The binder covered a patch of an HTH hxlR-type domain-containing protein where helices meet strands and the adjoining loops. It is an arginine-rich surface, with aromatic rings, threonines and prolines lying between the charges. All structures and binding outcomes here were computed, and none were measured.

Target sequence: MDAAPSDPQSEARPGDACRTRVVLGIVGDKWSLLVVRNLRDGPRRFTELKRAIDGISQRMLTVTLRGLERDGILTRTVHNVMPPHVSYELTEMGSTLREATAPLLEWSVAHLARIDDARAAYDARTDPPMTS

Starting binder, an 85-residue minibinder: SDVDRFGDYIMYPVFQIMDLADKALAGDEEARREFERRAREFLDYLRRQLERVRGEPESEAQAEKIEVLEDAREIIEDALEKIAS

This is the structural model for those sequences.
């Protein structure tokens, strides 16, 4: 089943459904996609996600998880054990989001070296006088 | 690891307190009073934990524990400011 939108670059068309633009904004958040990816194989604890996502702070992970929970992308489970803890798991809708976005993340990994090379070439140019 | 267990232990109450904050913002006055009580108690707890952990020998584990405690404090303080306004 293909759930991908037919026009993913139409975020700036205010006559379209504003709700679709809000959802696409969530997908455009780098932390959200990395959280979703790291839940692909089942539930994870907060600190497991924190370690899996290089550079994320506790604060940013908390904000990201709460937003995804509010949007129905994942659920939180409280484990009444000693000591108690929480874990996160994708919903069915969240799993479809992960599937829809996985090729983007694969593309990113495959092109990291080429992007680095392009940045180095750009940065080696000395063209600051052309800016206003 | 011990740092991961520490992190899970600290963040568990943070999520509970933030659930109360959400209800308070939606107009639940009982949740608001409970949020303020638990947030301030937890801030006192975090302060004591920071004092204790800062007294440990310097290590990567110590630095990670301090980061968790400081981030948790910031989350709770921001929530208190938001609800007070």
């Amino acid at each position: 089943m293909d759930a991908a939108p037919s026009d993913p670059q139409s975020e700036a068309r205010p006559g379209d459904a504003c709700r679709t633009r809000v959802v696409l904004g969530i997908v455009g958040d780098k932390w959200s996609l990395l959280v979703v990816r790291n839940l692909r194989d089942g539930p994870r604890r907060f600190t497991e996600l924190k370690r899996a996502i290089d550079g994320i702070s506790q604060r940013m992970l908390t904000v990201t998880l709460r937003g995804l929970e509010r949007d129905g992308i994942l659920t939180r489970t409280v484990h009444n054990v000693m000591p108690p803890h929480v874990s996160y798991e994708l919903t069915e809708m969240g799993s479809t989001l992960r599937e829809a976005t996985a090729p983007l993340l694969e593309w990113s990994v495959a092109h990291l070296a080429r992007i680095d090379d392009a940045r180095a070439a750009y940065d080696a140019r000395t063209d600051p006088p052309m800016t206003s | 690891s011990d740092v991961d267990r520490f992190g899970d232990y600290i963040m568990y109450p943070v999520f509970q307190i933030m659930d109360l904050a959400d209800k308070a913002l939606a107009g639940d006055e009982e949740a608001r009073r409970e949020f303020e009580r638990r947030a301030r108690e937890f801030l006192d707890y975090l302060r004591r934990q920071l004092e204790r952990v800062r007294g440990e020998p310097e290590s990567e584990a110590q630095a990670e524990k301090i980061e968790v405690l400081e981030d948790a404090r910031e989350i709770i303080e921001d929530a208190l400011e938001k609800i007070a306004s």

Helices 1 and 3 of the binder made the contacts. Each mutant was built on the best design so far, which I'll call the baseline, and compared with it.

The first mutant was I75->V in helix 3, where the isoleucine had rested against target R59 and T62. As far as predicted binding went, the substitution was severely detrimental. The complex could not be modelled with confidence, so there were no new contacts to read. Valine is just one carbon shorter, which suggests that reach mattered here, though that is only an inference. The starting design stayed as the baseline.

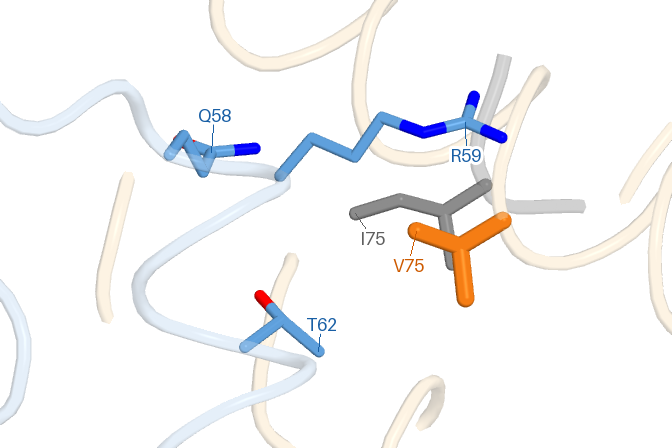
I75->V near target Q58, R59 and T62, with the old side chain gray, the new one orange and target residues blue. Only one of the repeated predictions is pictured each time, with dashes for its possible hydrogen bonds; the description keeps to bonds found in a majority of the models.

F15->M + M18->L changed helix 1. F15 had lain against target F46, T62, R66, R76 and Y88, while M18 touched R66 and hydrogen-bonded to it through the backbone. With both in place, predicted binding was stronger than for the baseline. M15 kept F46, T62 and R66, and L18 preserved the old contacts with R66. Elsewhere, binder Y9 reached target P84, and a hydrogen bond from the binder's V68 backbone to target Q58 appeared as D71 lost its own. A flexible methionine may have settled more easily than a rigid ring, but neither substitution was tested alone. Both were carried forward.

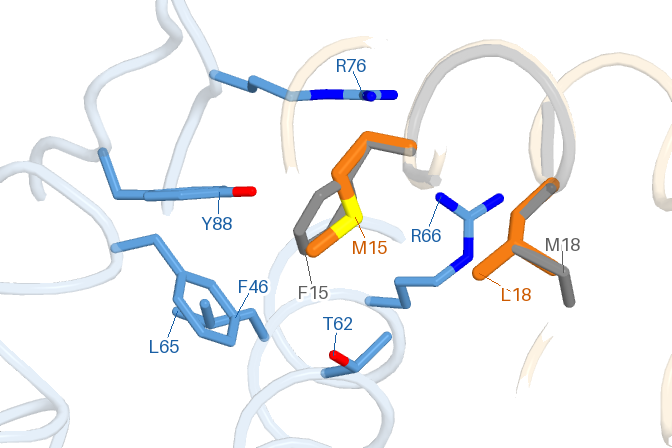
F15->M + M18->L among target F46, T62, L65, R66, R76 and Y88.

Next came D8->E + M11->T, also in helix 1. D8 had formed a salt bridge with target R45 and hydrogen bonds with T47, including its backbone, while M11 touched target F46 and Q58. This mutant's modelled binding underperformed the baseline. E8 held on to T47 but lost R45, and T11 reached only F46. Binder Y9 also came away from target P83 and P84. Lengthening one side chain and shortening the other may have shifted the helix, although the blame could not be divided. Neither was kept.

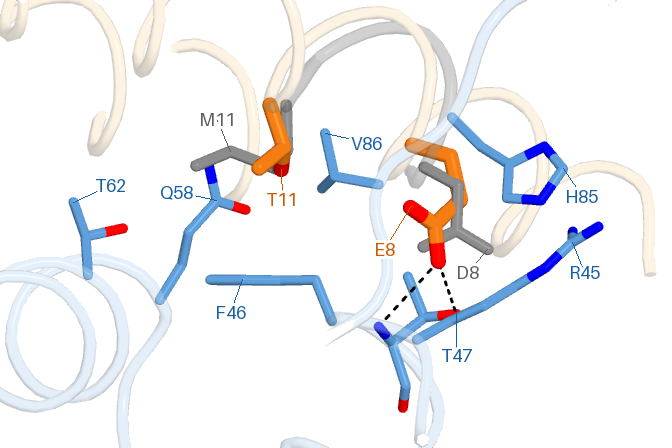
D8->E + M11->T with target R45, F46, T47, Q58 and nearby residues.

M15->Q + D71->N + I75->R involved both contact helices. M15 had touched target F46, T62 and R66, D71 had touched Q58, and I75 had touched R59. The predicted consequence was greatly weakened binding, and no reliable bound arrangement emerged. Removing an acid and adding an arginine beside target R59 could have been electrostatically costly, as could making position 15 polar. These remained guesses, and all three substitutions were dropped.

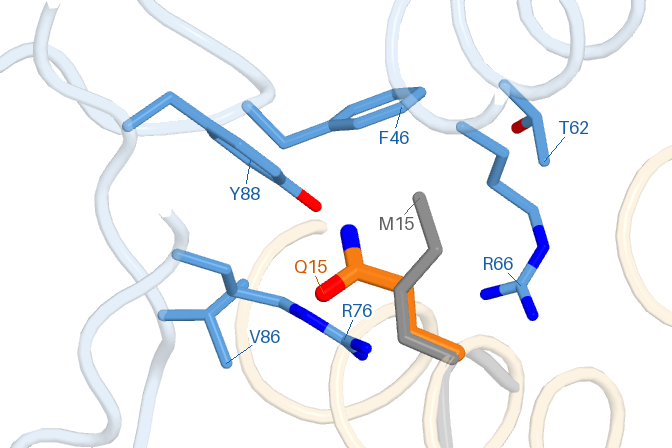
M15->Q laid onto the earlier design's pose, near target F46, T62, R66 and Y88.

M15->I then replaced only the methionine lying against target F46, T62 and R66. Here's what that did in the prediction: it lowered affinity. I15 left those residues and touched target R76 instead, while binder Y9 lost target P83 and P84. Isoleucine is hydrophobic too, but it is shorter and branches next to the backbone, so shape was the likely problem. Methionine stayed.

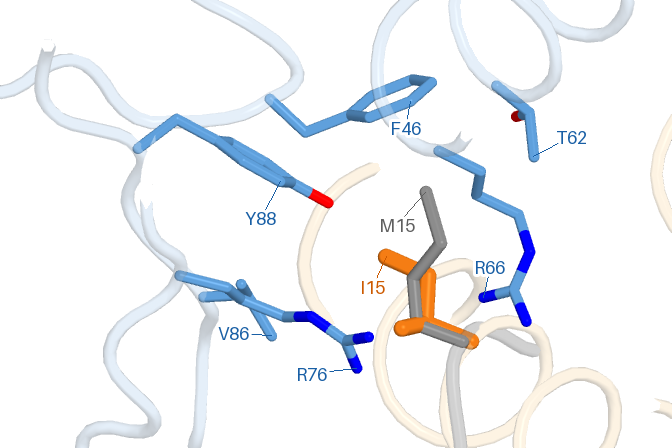
M15->I amid target F46, T62, R66, R76, V86 and Y88.

D8->E + M15->L altered the aspartate bound to target R45 and T47 along with the methionine on F46, T62 and R66. For computed binding, the pair was strongly detrimental. E8 kept the salt bridge and touched target H85, but lost the hydrogen bond to the T47 backbone. L15 touched only target V86, and binder Y9 again left the prolines. Leucine may have lacked the necessary reach, but with E8 present its own effect was unclear. The baseline was unchanged.

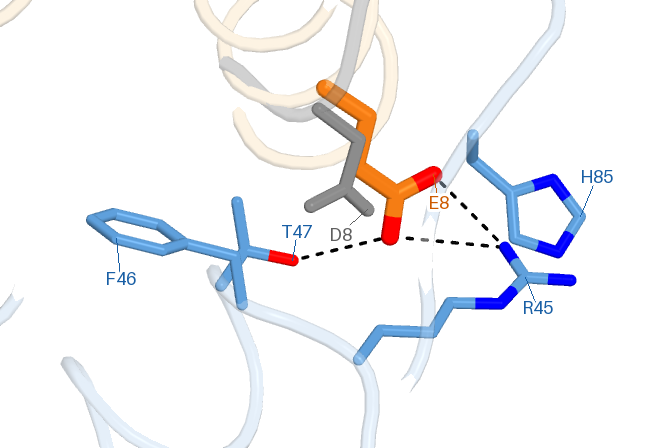
The D8->E substitution beside target R45, F46, T47 and H85.

D8->E was also tried by itself, isolating the residue that paired with target R45 and T47. With it in place, predicted binding was much weaker than for the baseline. E8 still hydrogen-bonded to T47 and touched R45, but without the salt bridge. Binder Y9 lost target P84, and binder M11 and V68 lost target Q58. Every glutamate mutant at this position had lost the P84 contact, so the extra carbon probably disturbed how helix 1 sat, even though the charge was the same. Aspartate was retained.

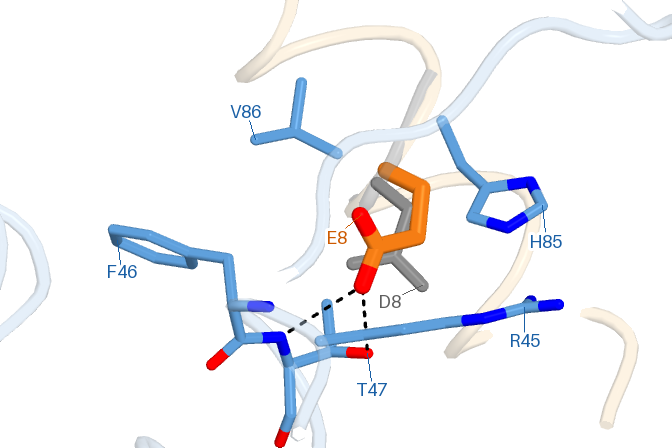
D8->E alone, with target R45, F46, T47, H85 and V86.

M15->E put an acid where methionine had met target F46, T62 and R66. The mutant's predicted binding fell far short of the baseline. E15 made a salt bridge with target R66 and a hydrogen bond to Y88, but gave up the nonpolar packing. Binder D8 also lost its hydrogen bond to the target T47 backbone. The new polar bonds apparently could not repay the lost packing and the cost of stripping water from a carboxylate. It was discarded.

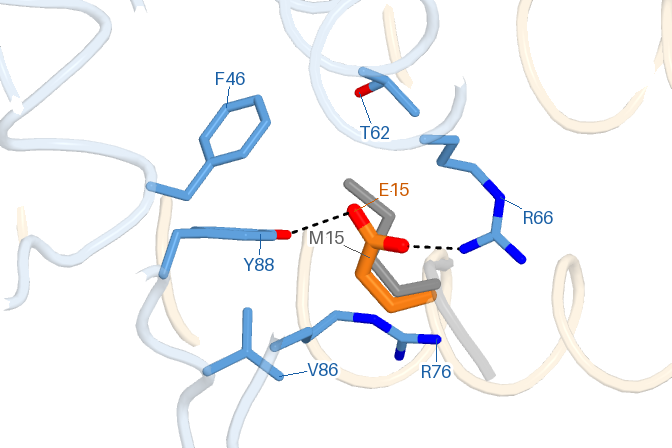
M15->E with target F46, T62, R66, R76, V86 and Y88.

V68->A trimmed a helix 3 residue whose backbone hydrogen-bonded to target Q58. The computed consequence was strengthened binding. A68 made the same bond and nothing else changed, so the contacts did not explain the gain. Alanine favors helices more than valine does and takes up less room, either of which might have helped. This became the baseline.

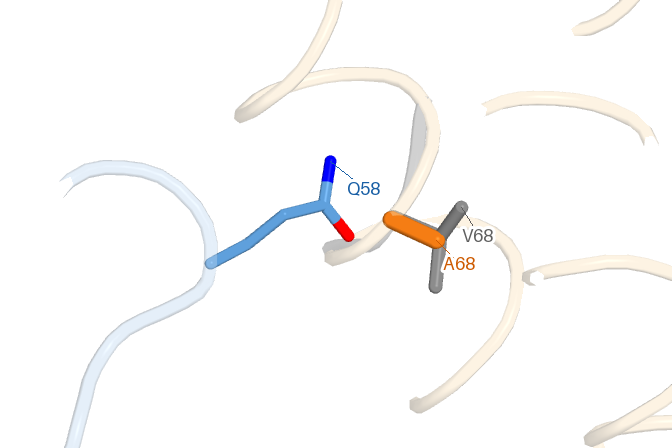
V68->A next to target Q58.

M11->F + F42->L + E67->Q touched all three binder helices. In the current baseline, M11 contacted target F46, Q58 and T62, while F42 and E67 had no consistent target partner. Together they lowered predicted affinity sharply. F11 kept F46 and Q58 but lost T62, L42 stayed off the target, and Q67 only grazed Q58. Binder M15 lost target F46, and A68 lost its hydrogen bond. The ring may have crowded its neighbors, or L42 may have altered the binder's own packing. The set was dropped.

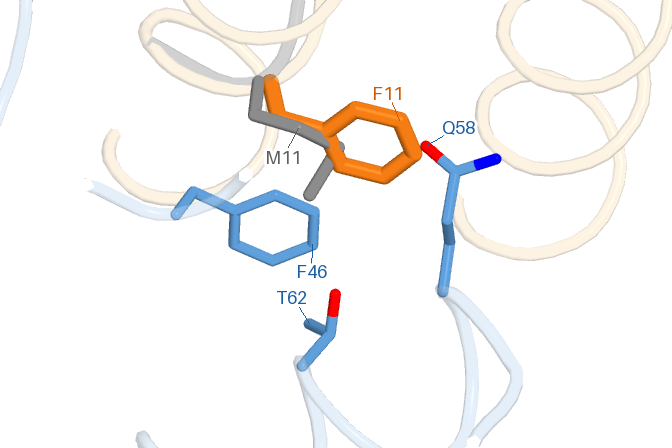
The M11->F substitution near target F46, Q58 and T62.

In Q16->M + E67->Q + E74->D, the original Q16 had just brushed target R76, E67 had no lasting contact, and E74 had formed a salt bridge with target R59. As far as modelled binding went, the combination was beneficial. M16 lightly touched target R76, V78 and V86, Q67 stayed clear, and D74 lost the salt bridge, only skimming R59. Methionine may have suited the valines on the strands, but such faint contacts explained little, and no substitution could be credited individually. All three entered the baseline.

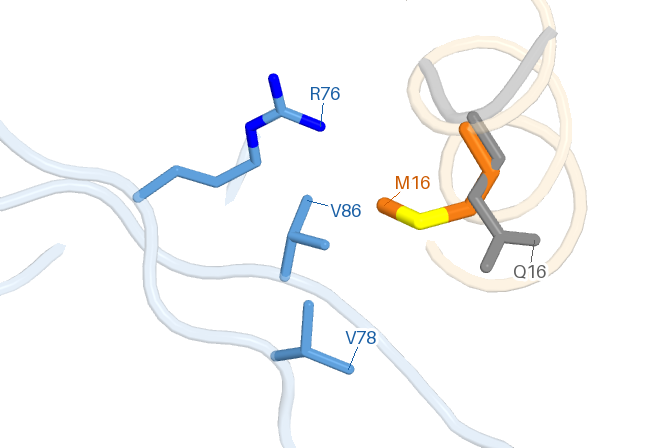
The Q16->M substitution facing target R76, V78 and V86.

G7->A + M11->F + L69->A followed. G7 had grazed target T47, M11 had lain on F46 and Q58, and L69 had no regular target contact. With these in place, binding was predicted to be weaker than for the baseline. The three positions kept the same partners, and binder M15 gained target L65, but A68 lost its bond to Q58. That bond had gone in both F11 mutants, hinting that the ring was awkward here, although it was never tested alone. None was carried forward.

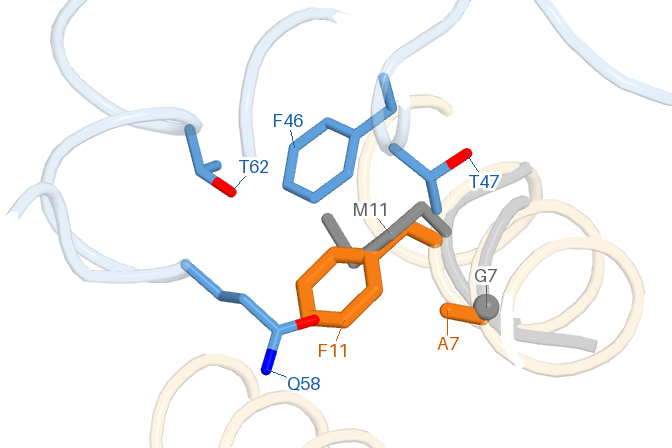
M11->F and G7->A with target F46, T47, Q58 and T62.

M11->Q + S85->A changed the same methionine on target F46 and Q58, plus the binder's terminal serine, which had no stable contact. This mutant's predicted binding roughly matched the baseline. Q11 still touched F46 and hydrogen-bonded to target Q58 and T62, while A85 remained off the interface. Binder M15 moved from target F46 and T62 toward R76 and Y88, and A68 lost its bond. Glutamine is slender and flexible like methionine, and its hydrogen bonds may have offset the losses. The baseline stood.

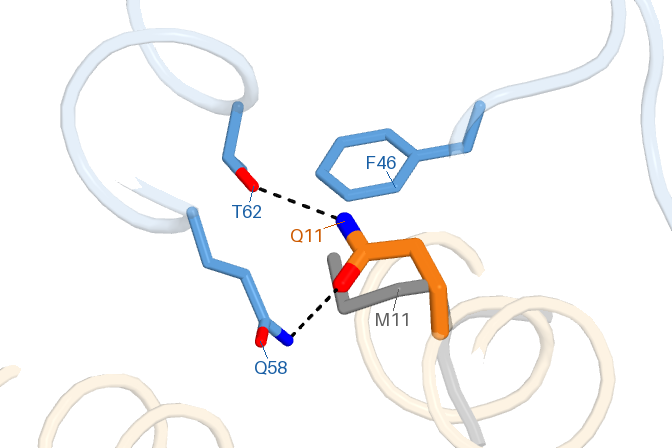
The M11->Q substitution among target F46, Q58 and T62.

V3->W + M15->E replaced a valine that scarcely reached target R51 and the methionine on target F46, T62 and R66. The expected consequence was weakened binding. W3 found no consistent partner, and E15 again traded packing for bonds to R66 and Y88. Target R51 also lost its packing with binder D4 and its salt bridge with binder E64. The glutamate probably contributed, given its earlier result alone, and both substitutions were discarded.

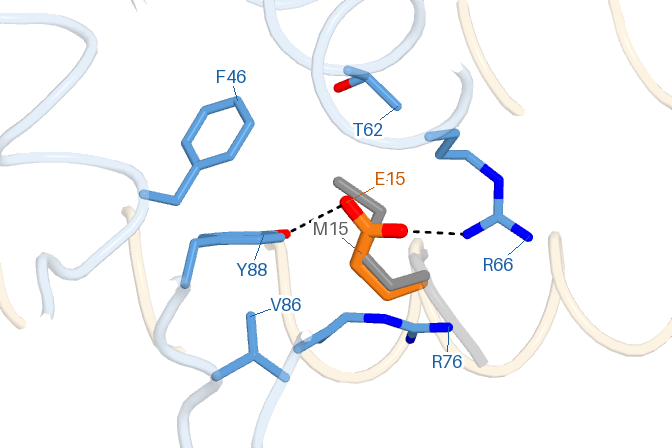
The M15->E substitution near target F46, T62, R66 and Y88.

M15->D tried a shorter acid in place of the methionine, which packed against target F46, T62 and R66 and had a backbone hydrogen bond to R66. It cut predicted affinity heavily. Like glutamate, D15 formed a salt bridge with R66 and a hydrogen bond to Y88 while losing the packing. No other contacts changed, which strengthened the inference that this site preferred nonpolar bulk to charge pairing. M15 was kept.

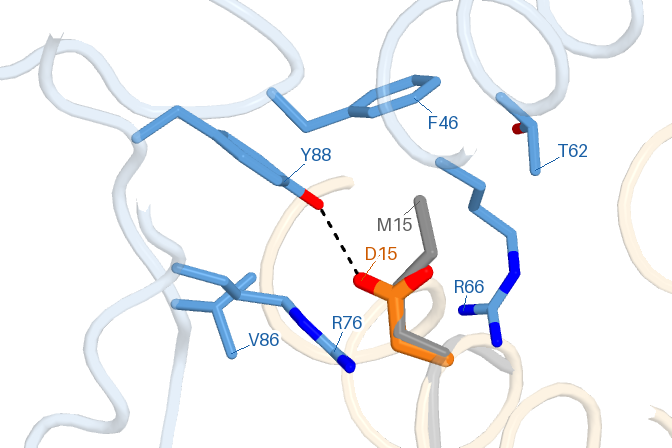
M15->D with target F46, T62, R66, R76, V86 and Y88.

I83->V shortened a residue near the end of binder helix 3 that had no persistent target contact. For predicted binding, it was about neutral. V83 stayed away from the target too, which probably explained the tolerance. The distant salt bridge between binder D8 and target R45 disappeared, for no evident reason and at no clear cost. The baseline was retained.

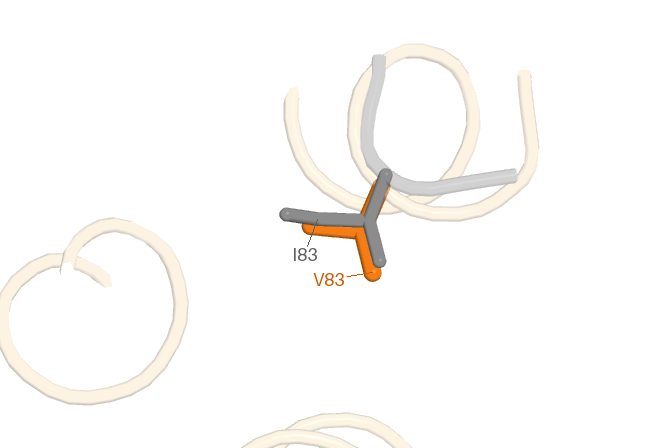
I83->V, with no target residue close enough to be drawn.

The best design overall therefore carried F15->M + Q16->M + M18->L + E67->Q + V68->A + E74->D. Its predicted binding was far better than that of the starting design, and its interface was modelled with confidence.

Final binder: SDVDRFGDYIMYPVMMILDLADKALAGDEEARREFERRAREFLDYLRRQLERVRGEPESEAQAEKIQALEDARDIIEDALEKIAS

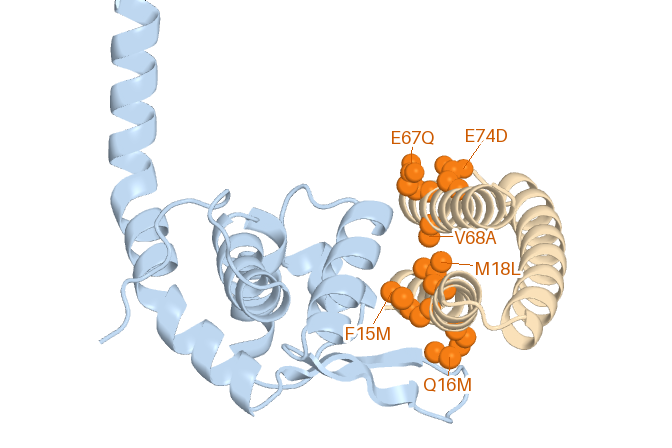
The whole final complex, with the target pale blue, the binder pale orange and the side chains that differ from the start as orange spheres.

For this target, the predictions favored a nonpolar center surrounded by acids. At the center, binder position 15 did best with a long, unbranched methionine against target F46, T62 and R66, with L18 alongside. Position 11 suited a flexible side chain, methionine or glutamine, reaching target F46 and Q58. Binder Y9 and Y12, never varied, covered the target's P83 to H85 loop. On helix 3, the predictions favored a small alanine at 68 near target Q58 and the full length of isoleucine at 75 against R59.

Around that center, binder D4 and E64 paired with target R51, D19 with R66 and R76, D22 with R66, and D78 with R59, though none of these acids was varied. Position 8 favored the short aspartate beside target R45 and T47. The predictions argued against glutamate at 8, valine at 75, and isoleucine or an acid at 15, and less firmly against phenylalanine at 11. Even on this arginine-rich surface, a new salt bridge did not make up for lost packing at the center.